# Shaping a nanobody against At1g24010

Our target is At1g24010, an uncharacterized protein from Arabidopsis thaliana: MTLNGYLSTDFHIKSPAKKFFQTCIETMDLPKDDVTVEIEEVPLEKKKTTFRIEGFQISEWYKSFKGTITPDMATWQNPDGYKKLEGTMTITHVEDNDCDRAILTVKYEKINSDIKDPGTIMDTFVEFFKEMDEYLVEDFN

Our starting binder is a nanobody of 115 residues: QLQLVESGGGLVQAGGSMRLSCAASRNIIDFPMGWHRQAPGKQRELVAKILGDDAKYADSVKGRFTISRDNTKNTVYLQMNSLKVEDTAVYYCAAYSLRGREIYWGQGTQVTVSS

Computed backbone of the complex, before any changes:
């Protein structure tokens, strides 16, 4: 059993990709060096824009969710079980698509072989991002 | 727990301006934050809300009110311009739990707009 690994999952967003990306940067309080925007245009194909966030501090961000975003303590994974716990999110917008695709990757190194893969940590972030997307598409009450 | 304390209310003449503040007891960077108001004899109504730089406003205040936040001070503001008598209300700061659907309320601050 290896101590190093990664988990990756995808989800769709309905809010404008640029708005979603900007809101993620602001709510994550990330250094600007961890942020990349790539635009790909090829002849006769629709324009593709890729927004990338390479966040490093998953452990501290996940701890901030305790008691406010992750209410079920029975499923809480202790982030201190990992020597490395690093997130990357990629948001891809293709011109004229109704929905955009986001990919979240969590790279990790366990402190020992008794530590489980950080699936709950990843799922907590996916739920947070889906709630953010819902907020961003929501009309005012 | 998250505690919110509003300040900055008072008496102002119609057409005037006022800025409300809401101090949070902890970091609020990842909370949607909002301002509600309750006029005498009426139900509490949402006036403005913000997450990141995404701000949304009730039609009755759009263009006159601005919600903002300073995460280094754990503080949310409501800048109210071109005030009208119908803006008279107790204004409440709120923080929303994204997953838990809970709302954390402040104690309220009175705004009175005189003609």
């Amino acid at each position: 059993m290896t101590l190093n690994g990664y988990l990756s999952t995808d989800f769709h967003i309905k809010s404008p990709a640029k708005k979603f990306f900007q809101t993620c940067i602001e709510t994550m309080d990330l250094p600007k060096d961890d942020v990349t925007v790539e635009i790909e245009e090829v002849p006769l194909e629709k324009k593709k824009t890729t927004f990338r966030i390479e966040g490093f501090q998953i452990s501290e961000w996940y701890k901030s969710f305790k008691g406010t975003i992750t209410p079920d303590m029975a499923t809480w994974q202790n982030p201190d079980g990992y020597k490395k716990l690093e997130g990357t999110m990629t948001i891809t917008h293709v011109e004229d698509n109704d929905c955009d695709r986001a990919i979240l990757t969590v790279k990790y190194e366990k402190i020992n072989s008794d530590i489980k893969d950080p699936g709950t940590i990843m799922d907590t972030f996916v739920e947070f991002f889906k709630e953010m997307d819902e907020y961003l598409v929501e009309d005012f009450n | 727990q998250l505690q919110l304390v509003e300040s900055g209310g008072g008496l102002v003449q119609a057409g005037g301006s006022m800025r409300l503040s809401c101090a949070a007891s902890r970091n609020i960077i990842d909370f949607p934050m909002g301002w509600h108001r309750q006029a005498p004899g009426k139900q509490r109504e949402l006036v403005a809300k913000i997450l990141g730089d995404d701000a949304k406003y009730a039609d009755s205040v759009k263009g006159r009110f601005t919600i903002s936040r300073d995460n280094t001070k754990n503080t949310v503001y409501l800048q109210m311009n071109s005030l009208k008598v119908e803006d008279t209300a107790v204004y409440y700061c709120a923080a929303y739990s994204l997953r838990g659907r809970e709302i954390y309320w402040g104690q309220g601050t009175q705004v009175t707009v005189s003609s």

The site is mostly helical, taking in target residues from Lys19 to Asp29, Trp61 to Pro71, and Thr124 to Phe140. Every structure and outcome here is a prediction model's informed guess, and nothing has been measured.

Numbering runs sequentially along each chain and follows no antibody scheme. Swapped residues are the binder's, and the partners they touch are the target's. Each mutant is built on and compared with the best design so far, the baseline.

## The loops around target Tyr135

We begin with p.Lys56Ala and p.Arg99Thr. Lys56, in CDR2, hydrogen-bonds to the backbone of Tyr135, Leu136 and Glu138, while Arg99, in CDR3, bonds to the Ile69 backbone and pairs with Glu127. For predicted binding, the pair is severely detrimental. No reliable pose emerges. Losing those polar links may be why, though we cannot divide the blame.

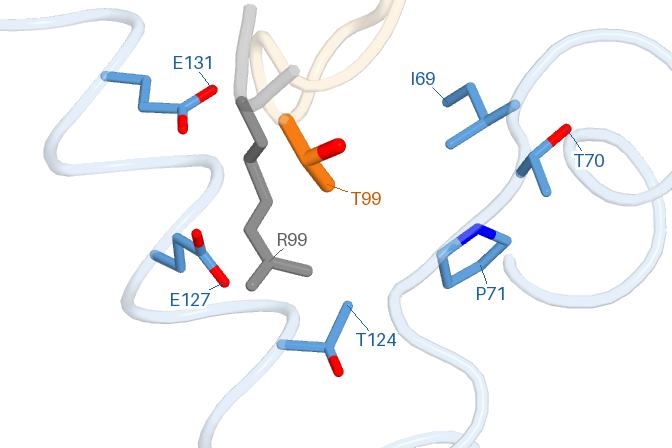
Here is p.Arg99Thr, old side chain gray and new orange, with target residues including Ile69 and Glu127 in blue. Throughout, dashed lines are the polar contacts of just the one model drawn; the discussion ignores those that don't recur across predictions.

Next, p.Pro32Gly replaces a CDR1 proline resting on Tyr135. Swap it in and the nanobody ends up a far weaker predicted binder, with no trustworthy placement. Glycine probably leaves the tyrosine uncovered and loosens the loop.

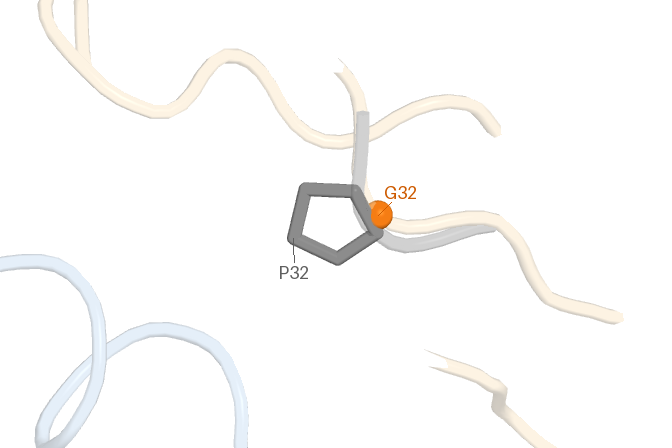
This is p.Pro32Gly, with the old binder laid onto the new pose.

Now take p.Ile29Arg with p.Lys56Asn. Ile29 lies against Glu26, Thr27 and Asp29, and Lys56 holds the backbone around Tyr135. The modelled complex stays about as stable as before, so we keep the baseline. Arg29 bonds to the Thr27 backbone and Asn56 meets Phe140, but binder Lys49 loses its salt bridge to Glu138. Gains and losses may cancel.

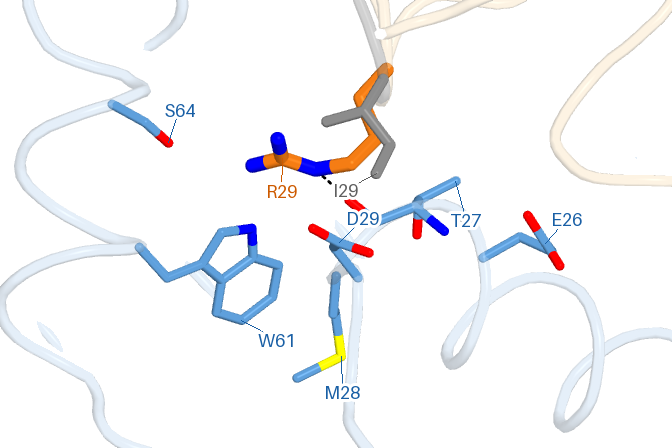
We see p.Ile29Arg with target Glu26, Thr27 and Asp29.

In CDR3, p.Ser97Glu and p.Arg99Trp replace residues that bond to the backbone of Thr68 and Ile69, respectively. As a result, predicted affinity is probably lost. The pose shifts: Glu97 only grazes Thr68, and Trp99 lies among Thr23, Thr27, Phe128, Met132 and Tyr135. Accommodating that large ring may be what costs CDR1 some of its contacts.

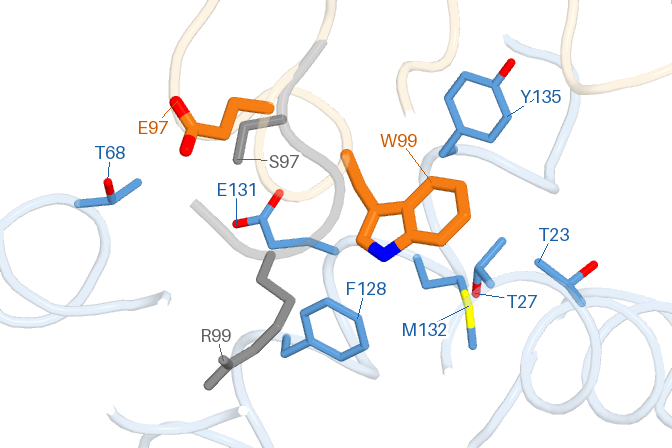
With the old binder laid onto the new pose, p.Ser97Glu and p.Arg99Trp appear with target Thr68, Phe128 and Tyr135.

With p.Pro32Ile, we return to the proline on Tyr135. For predicted binding, this swap is greatly beneficial, and it enters the baseline. Ile32 touches the same tyrosine, so the partner alone doesn't explain the gain. Taken with glycine, it suggests that a larger hydrophobic side chain covers the ring better.

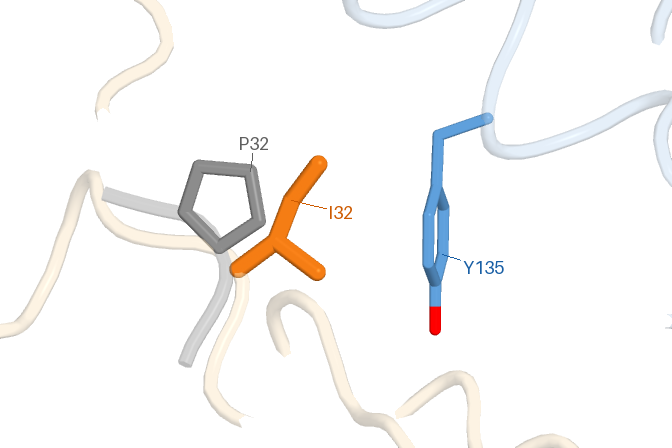
Here p.Pro32Ile sits beside target Tyr135.

## CDR3 and the CDR2 turn

Consider p.Ser97Tyr with p.Arg101Asn. In this baseline, Ser97 has no regular partner and Arg101 forms a salt bridge with Glu131. Swap these in and we expect a weaker binder. Tyr97 reaches Phe65 and Thr68, and Asn101 bonds to Thr70. That apparently cannot repay the lost salt bridge and the lost backbone bonds from binder Leu51 and Asp54 to Tyr135.

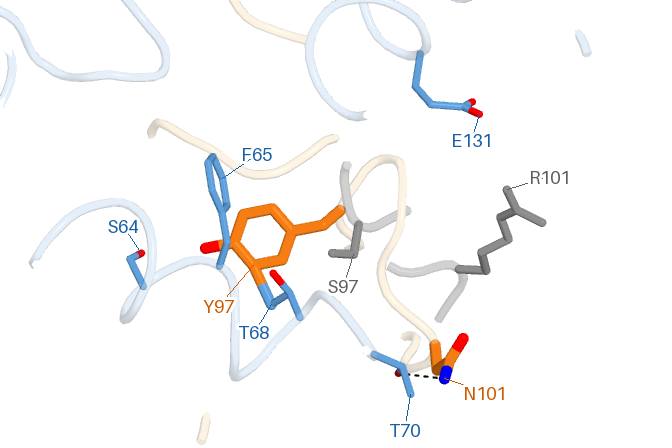
We see p.Ser97Tyr and p.Arg101Asn with target Phe65, Thr68, Thr70 and Glu131.

The next mutant carries p.Leu51Met and p.Lys56Met. Leu51 nestles against Thr23, Thr27 and Tyr135, and Lys56 bonds to the backbone of Tyr135 and Glu138. Owing to these swaps, the computed complex weakens sharply, and its pose becomes uncertain. Methionine cannot donate lysine's hydrogen bonds, although either swap could be responsible.

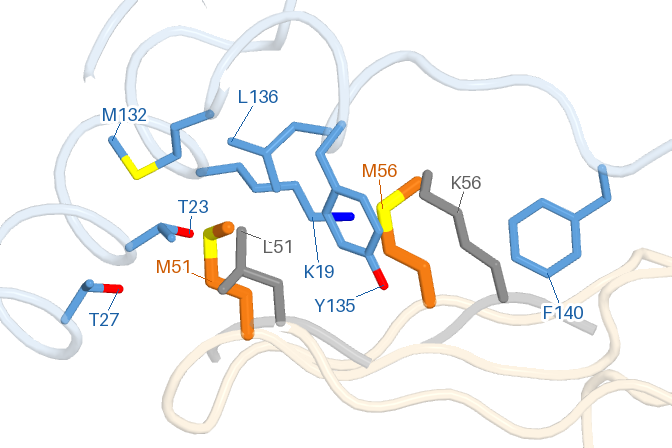
Here are p.Leu51Met and p.Lys56Met with target Thr23, Thr27 and Tyr135.

Now p.Ile29Arg comes with p.Leu98Phe. Ile29 touches Thr27 and Asp29, while Leu98 leans on Phe128 and Glu131. As a result, a little predicted affinity is gained, and both swaps are carried forward. The old contacts remain, Arg29 adds a salt bridge to Asp29, and Phe98 extends to Ile69. Charge pairing, fuller packing or both could account for it.

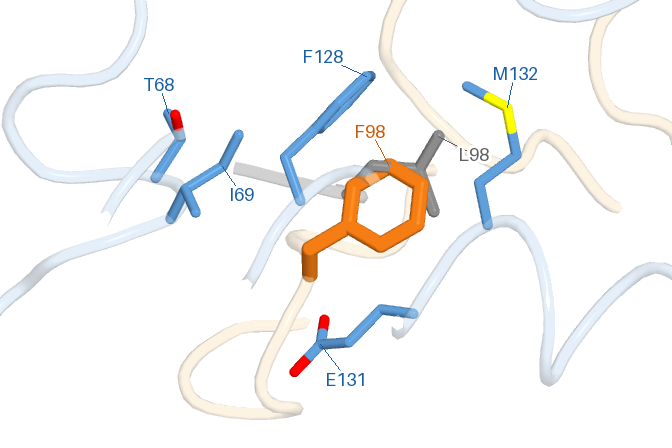
This is p.Leu98Phe with target Ile69, Phe128 and Glu131.

Then come p.Asp54Lys and p.Phe98Val. Asp54 pairs with Lys19, and Phe98 covers Ile69, Phe128 and Glu131. For modelled binding, the combination is detrimental. Lys54 finds a salt bridge with Glu26 but stays beside the positive Lys19, and Val98 falls short of Ile69. Both like-charge repulsion and thinner packing are plausible costs.

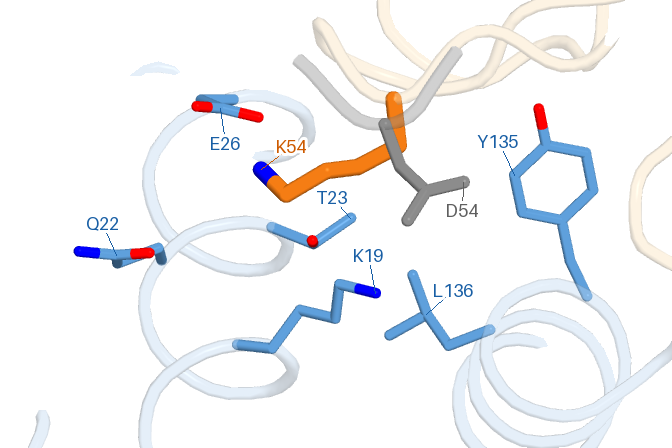
We see p.Asp54Lys with target Lys19, Glu26 and Leu136.

On its own, p.Leu51Arg replaces the leucine lying among Thr23, Thr27, Met132 and Tyr135. Swap it in and the nanobody ends up a weaker predicted binder. It adopts a different pose, with Arg51 bonding to the Tyr135 backbone and approaching Lys19. This largely nonpolar patch seems a poor home for a long, charged side chain.

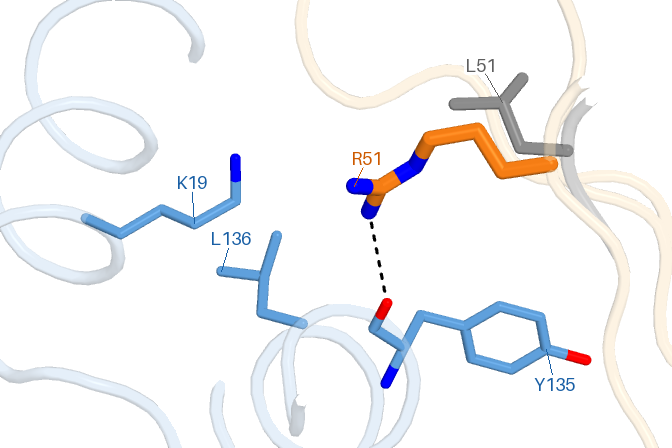
With the old binder laid onto the new pose, p.Leu51Arg appears with target Lys19, Tyr135 and Leu136.

## The helical surfaces at target Thr23 and Phe128

We turn to p.Gly52Ala and p.Arg99Leu. Gly52 only skims Glu26 and Thr27, while Arg99 pairs with Glu127. Owing to these swaps, the predicted complex strengthens, and both join the baseline. Ala52 settles against Thr23 and Glu26, and Leu99 against Phe65, Glu127 and Phe128. The added packing at the two sites appears to outweigh the lost salt bridge.

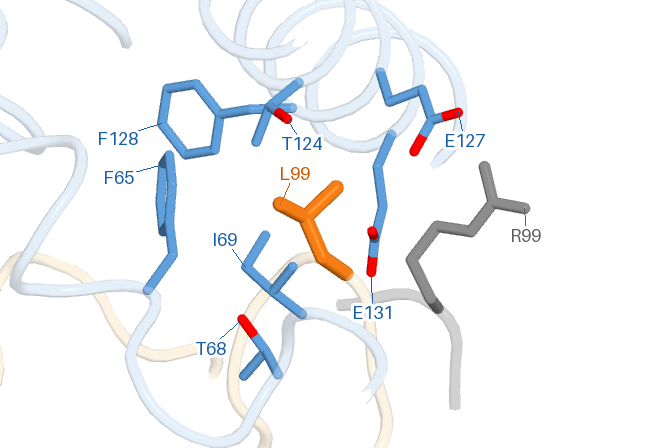
Here is p.Arg99Leu with target Phe65, Glu127 and Phe128.

Next are p.Asp54Phe and p.Ala58Val, where Asp54 pairs with Lys19 and Ala58 touches Phe140. Predicted affinity is essentially neither gained nor lost, and the baseline stands. Phe54 lies along Lys19 and Leu136 and keeps its backbone bond to Tyr135, while Val58 still meets Phe140. Packing may be standing in for the charge pair.

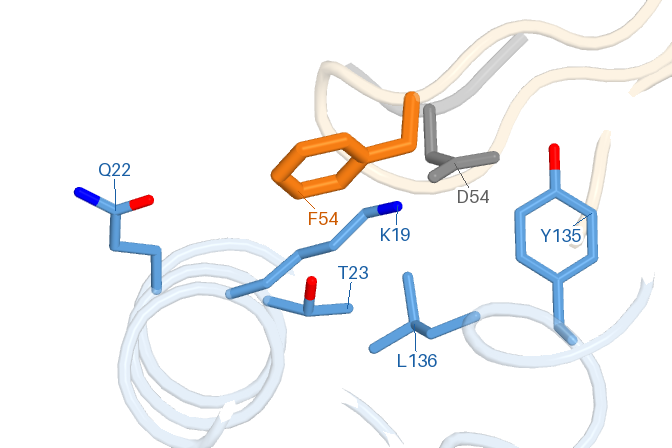
This is p.Asp54Phe with target Lys19, Tyr135 and Leu136.

Now try p.Leu51Val with p.Asp54Met. Leu51 contacts Thr23, Asp54 contacts Lys19, and both bond to Tyr135 through their backbones. For predicted binding, the pair is highly detrimental. Val51 still touches Tyr135 but loses that bond and Thr23. Since Met54 keeps the same contacts as the tolerated phenylalanine, the shortened side chain at 51 is the likelier cause.

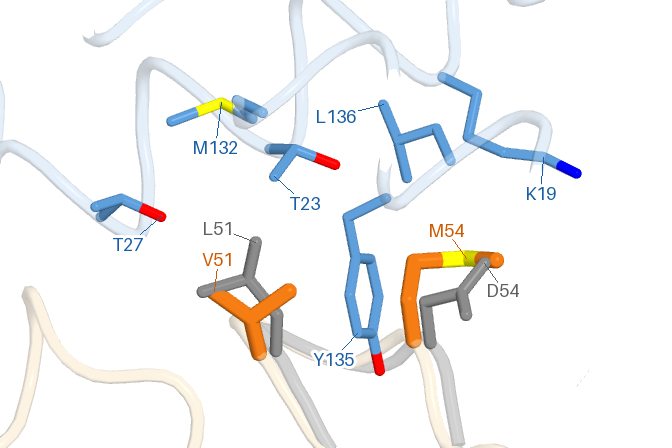
We see p.Leu51Val and p.Asp54Met with target Lys19, Thr23 and Tyr135.

Nearby, p.Asp53His changes a residue with no consistent target contact. Swap it in and the nanobody is expected to bind much like the baseline, which we retain. His53 hydrogen-bonds to Glu26, but binder Arg29 and Asn71 lose their bonds to that residue, which looks like an even trade.

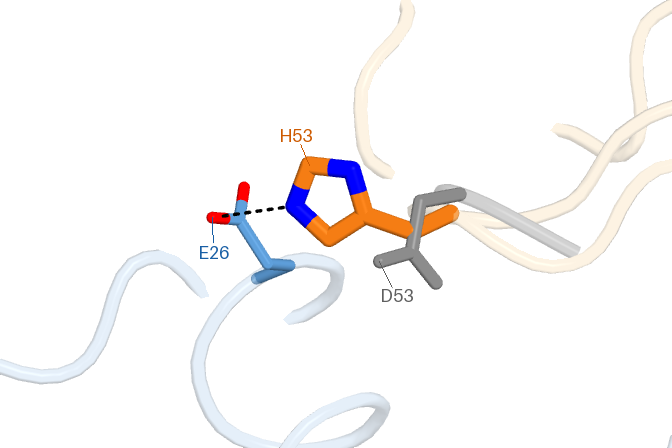
Here p.Asp53His sits beside target Glu26.

## The loops at target Glu138 and Asp29

Take p.Lys49Trp and p.Lys56Leu. Both lysines flank Tyr135, with Lys49 pairing with Glu138 and Lys56 bonding to the target backbone. Owing to these swaps, the modelled complex weakens drastically. No dependable pose remains, perhaps because hydrophobic replacements leave the carboxylate and backbone oxygens without partners.

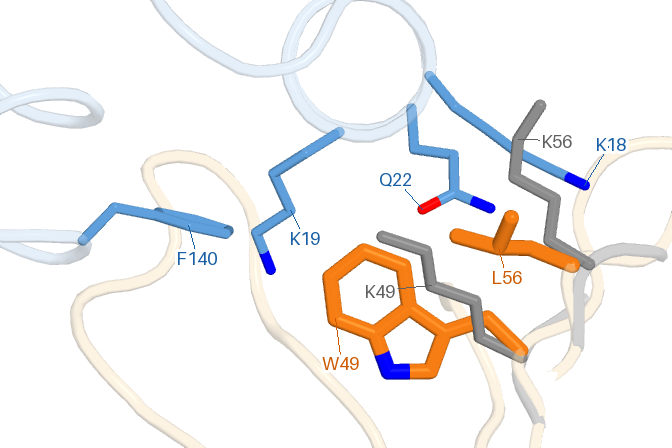
With the old binder laid onto the new pose, p.Lys49Trp and p.Lys56Leu appear with target Lys19, Gln22 and Phe140.

Another mutant combines p.Arg29Ile and p.Arg101Lys. Arg29 pairs with Asp29 and bonds to the Glu26 backbone, while Arg101 now rests on Thr68 and Pro71. Computed affinity hardly moves, so the baseline stays. Ile29 merely touches Asp29 and Lys101 has no lasting partner, suggesting that neither arginine is essential.

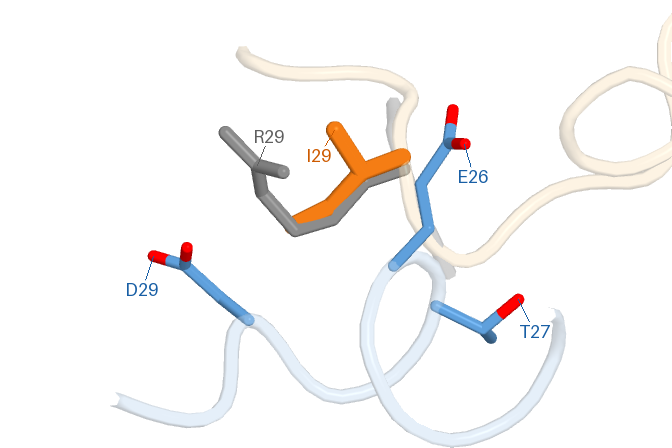
This is p.Arg29Ile with target Glu26, Thr27 and Asp29.

With p.Tyr57Leu, we change a CDR2 residue that just brushes Phe140. For predicted binding, the swap is neutral, and it is not kept. Leu57 is similarly peripheral, which probably explains the tolerance.

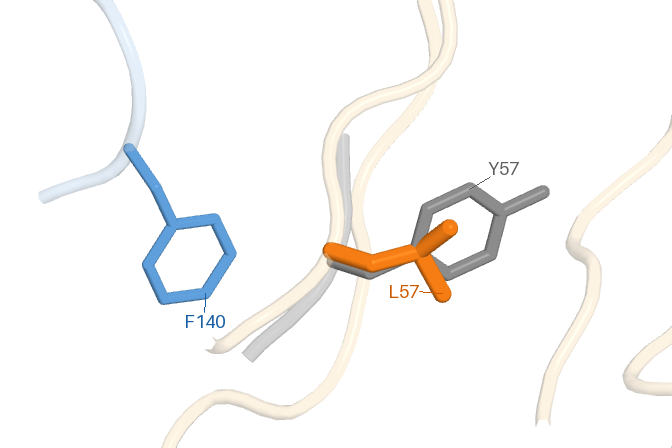
We see p.Tyr57Leu with target Phe140.

Now pair p.Arg29Ile with p.Ala52Gly, replacing the arginine on Asp29 and the alanine on Thr23 and Glu26. Swap these in and we get a weaker predicted binder. Ile29 still touches Thr27 and Asp29, but Gly52 scarcely reaches Glu26. Because isoleucine is tolerated alongside p.Arg101Lys, suspicion falls on the missing methyl group, though no mutant isolates it.

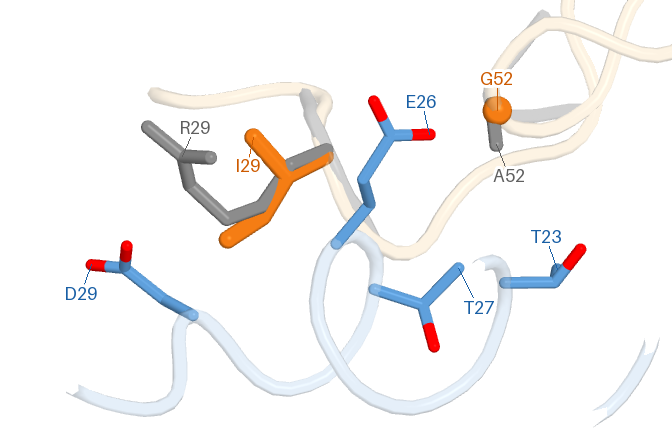
Here are p.Arg29Ile and p.Ala52Gly with target Thr23, Glu26, Thr27 and Asp29.

## The whole interface

The best design carries p.Ile29Arg, p.Pro32Ile, p.Gly52Ala, p.Leu98Phe and p.Arg99Leu. It is predicted to bind far better than the start, with a confidently modelled interface.

Its sequence is: QLQLVESGGGLVQAGGSMRLSCAASRNIRDFIMGWHRQAPGKQRELVAKILADDAKYADSVKGRFTISRDNTKNTVYLQMNSLKVEDTAVYYCAAYSFLGREIYWGQGTQVTVSS

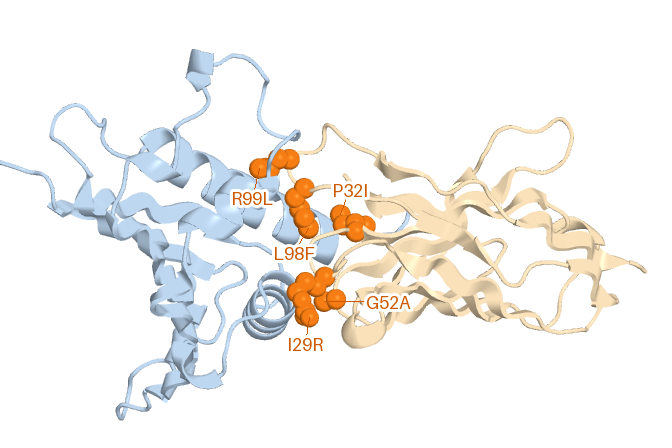
The final complex shows the target in pale blue, the binder in pale orange, and side chains that differ from the start as orange spheres.

So what does this target want? The predictions favor hydrophobic cover for target Tyr135 from binder Ile32, our clearest single gain, and Leu51. They also favor binder Ala52 against target Thr23, and Phe98 and Leu99 around target Phe128, though that evidence comes from paired swaps. Near target Glu138 they favor polar side chains, with lysines at binder 49 and 56, and asparagine tolerated at 56 in one pairing.

Binder positions 29, 53, 57 and 58 look more forgiving. The predictions argue against glycine at 32 and arginine at 51 and, less directly, against valine at 51, glycine at 52, lysine at 54 and nonpolar side chains at 56.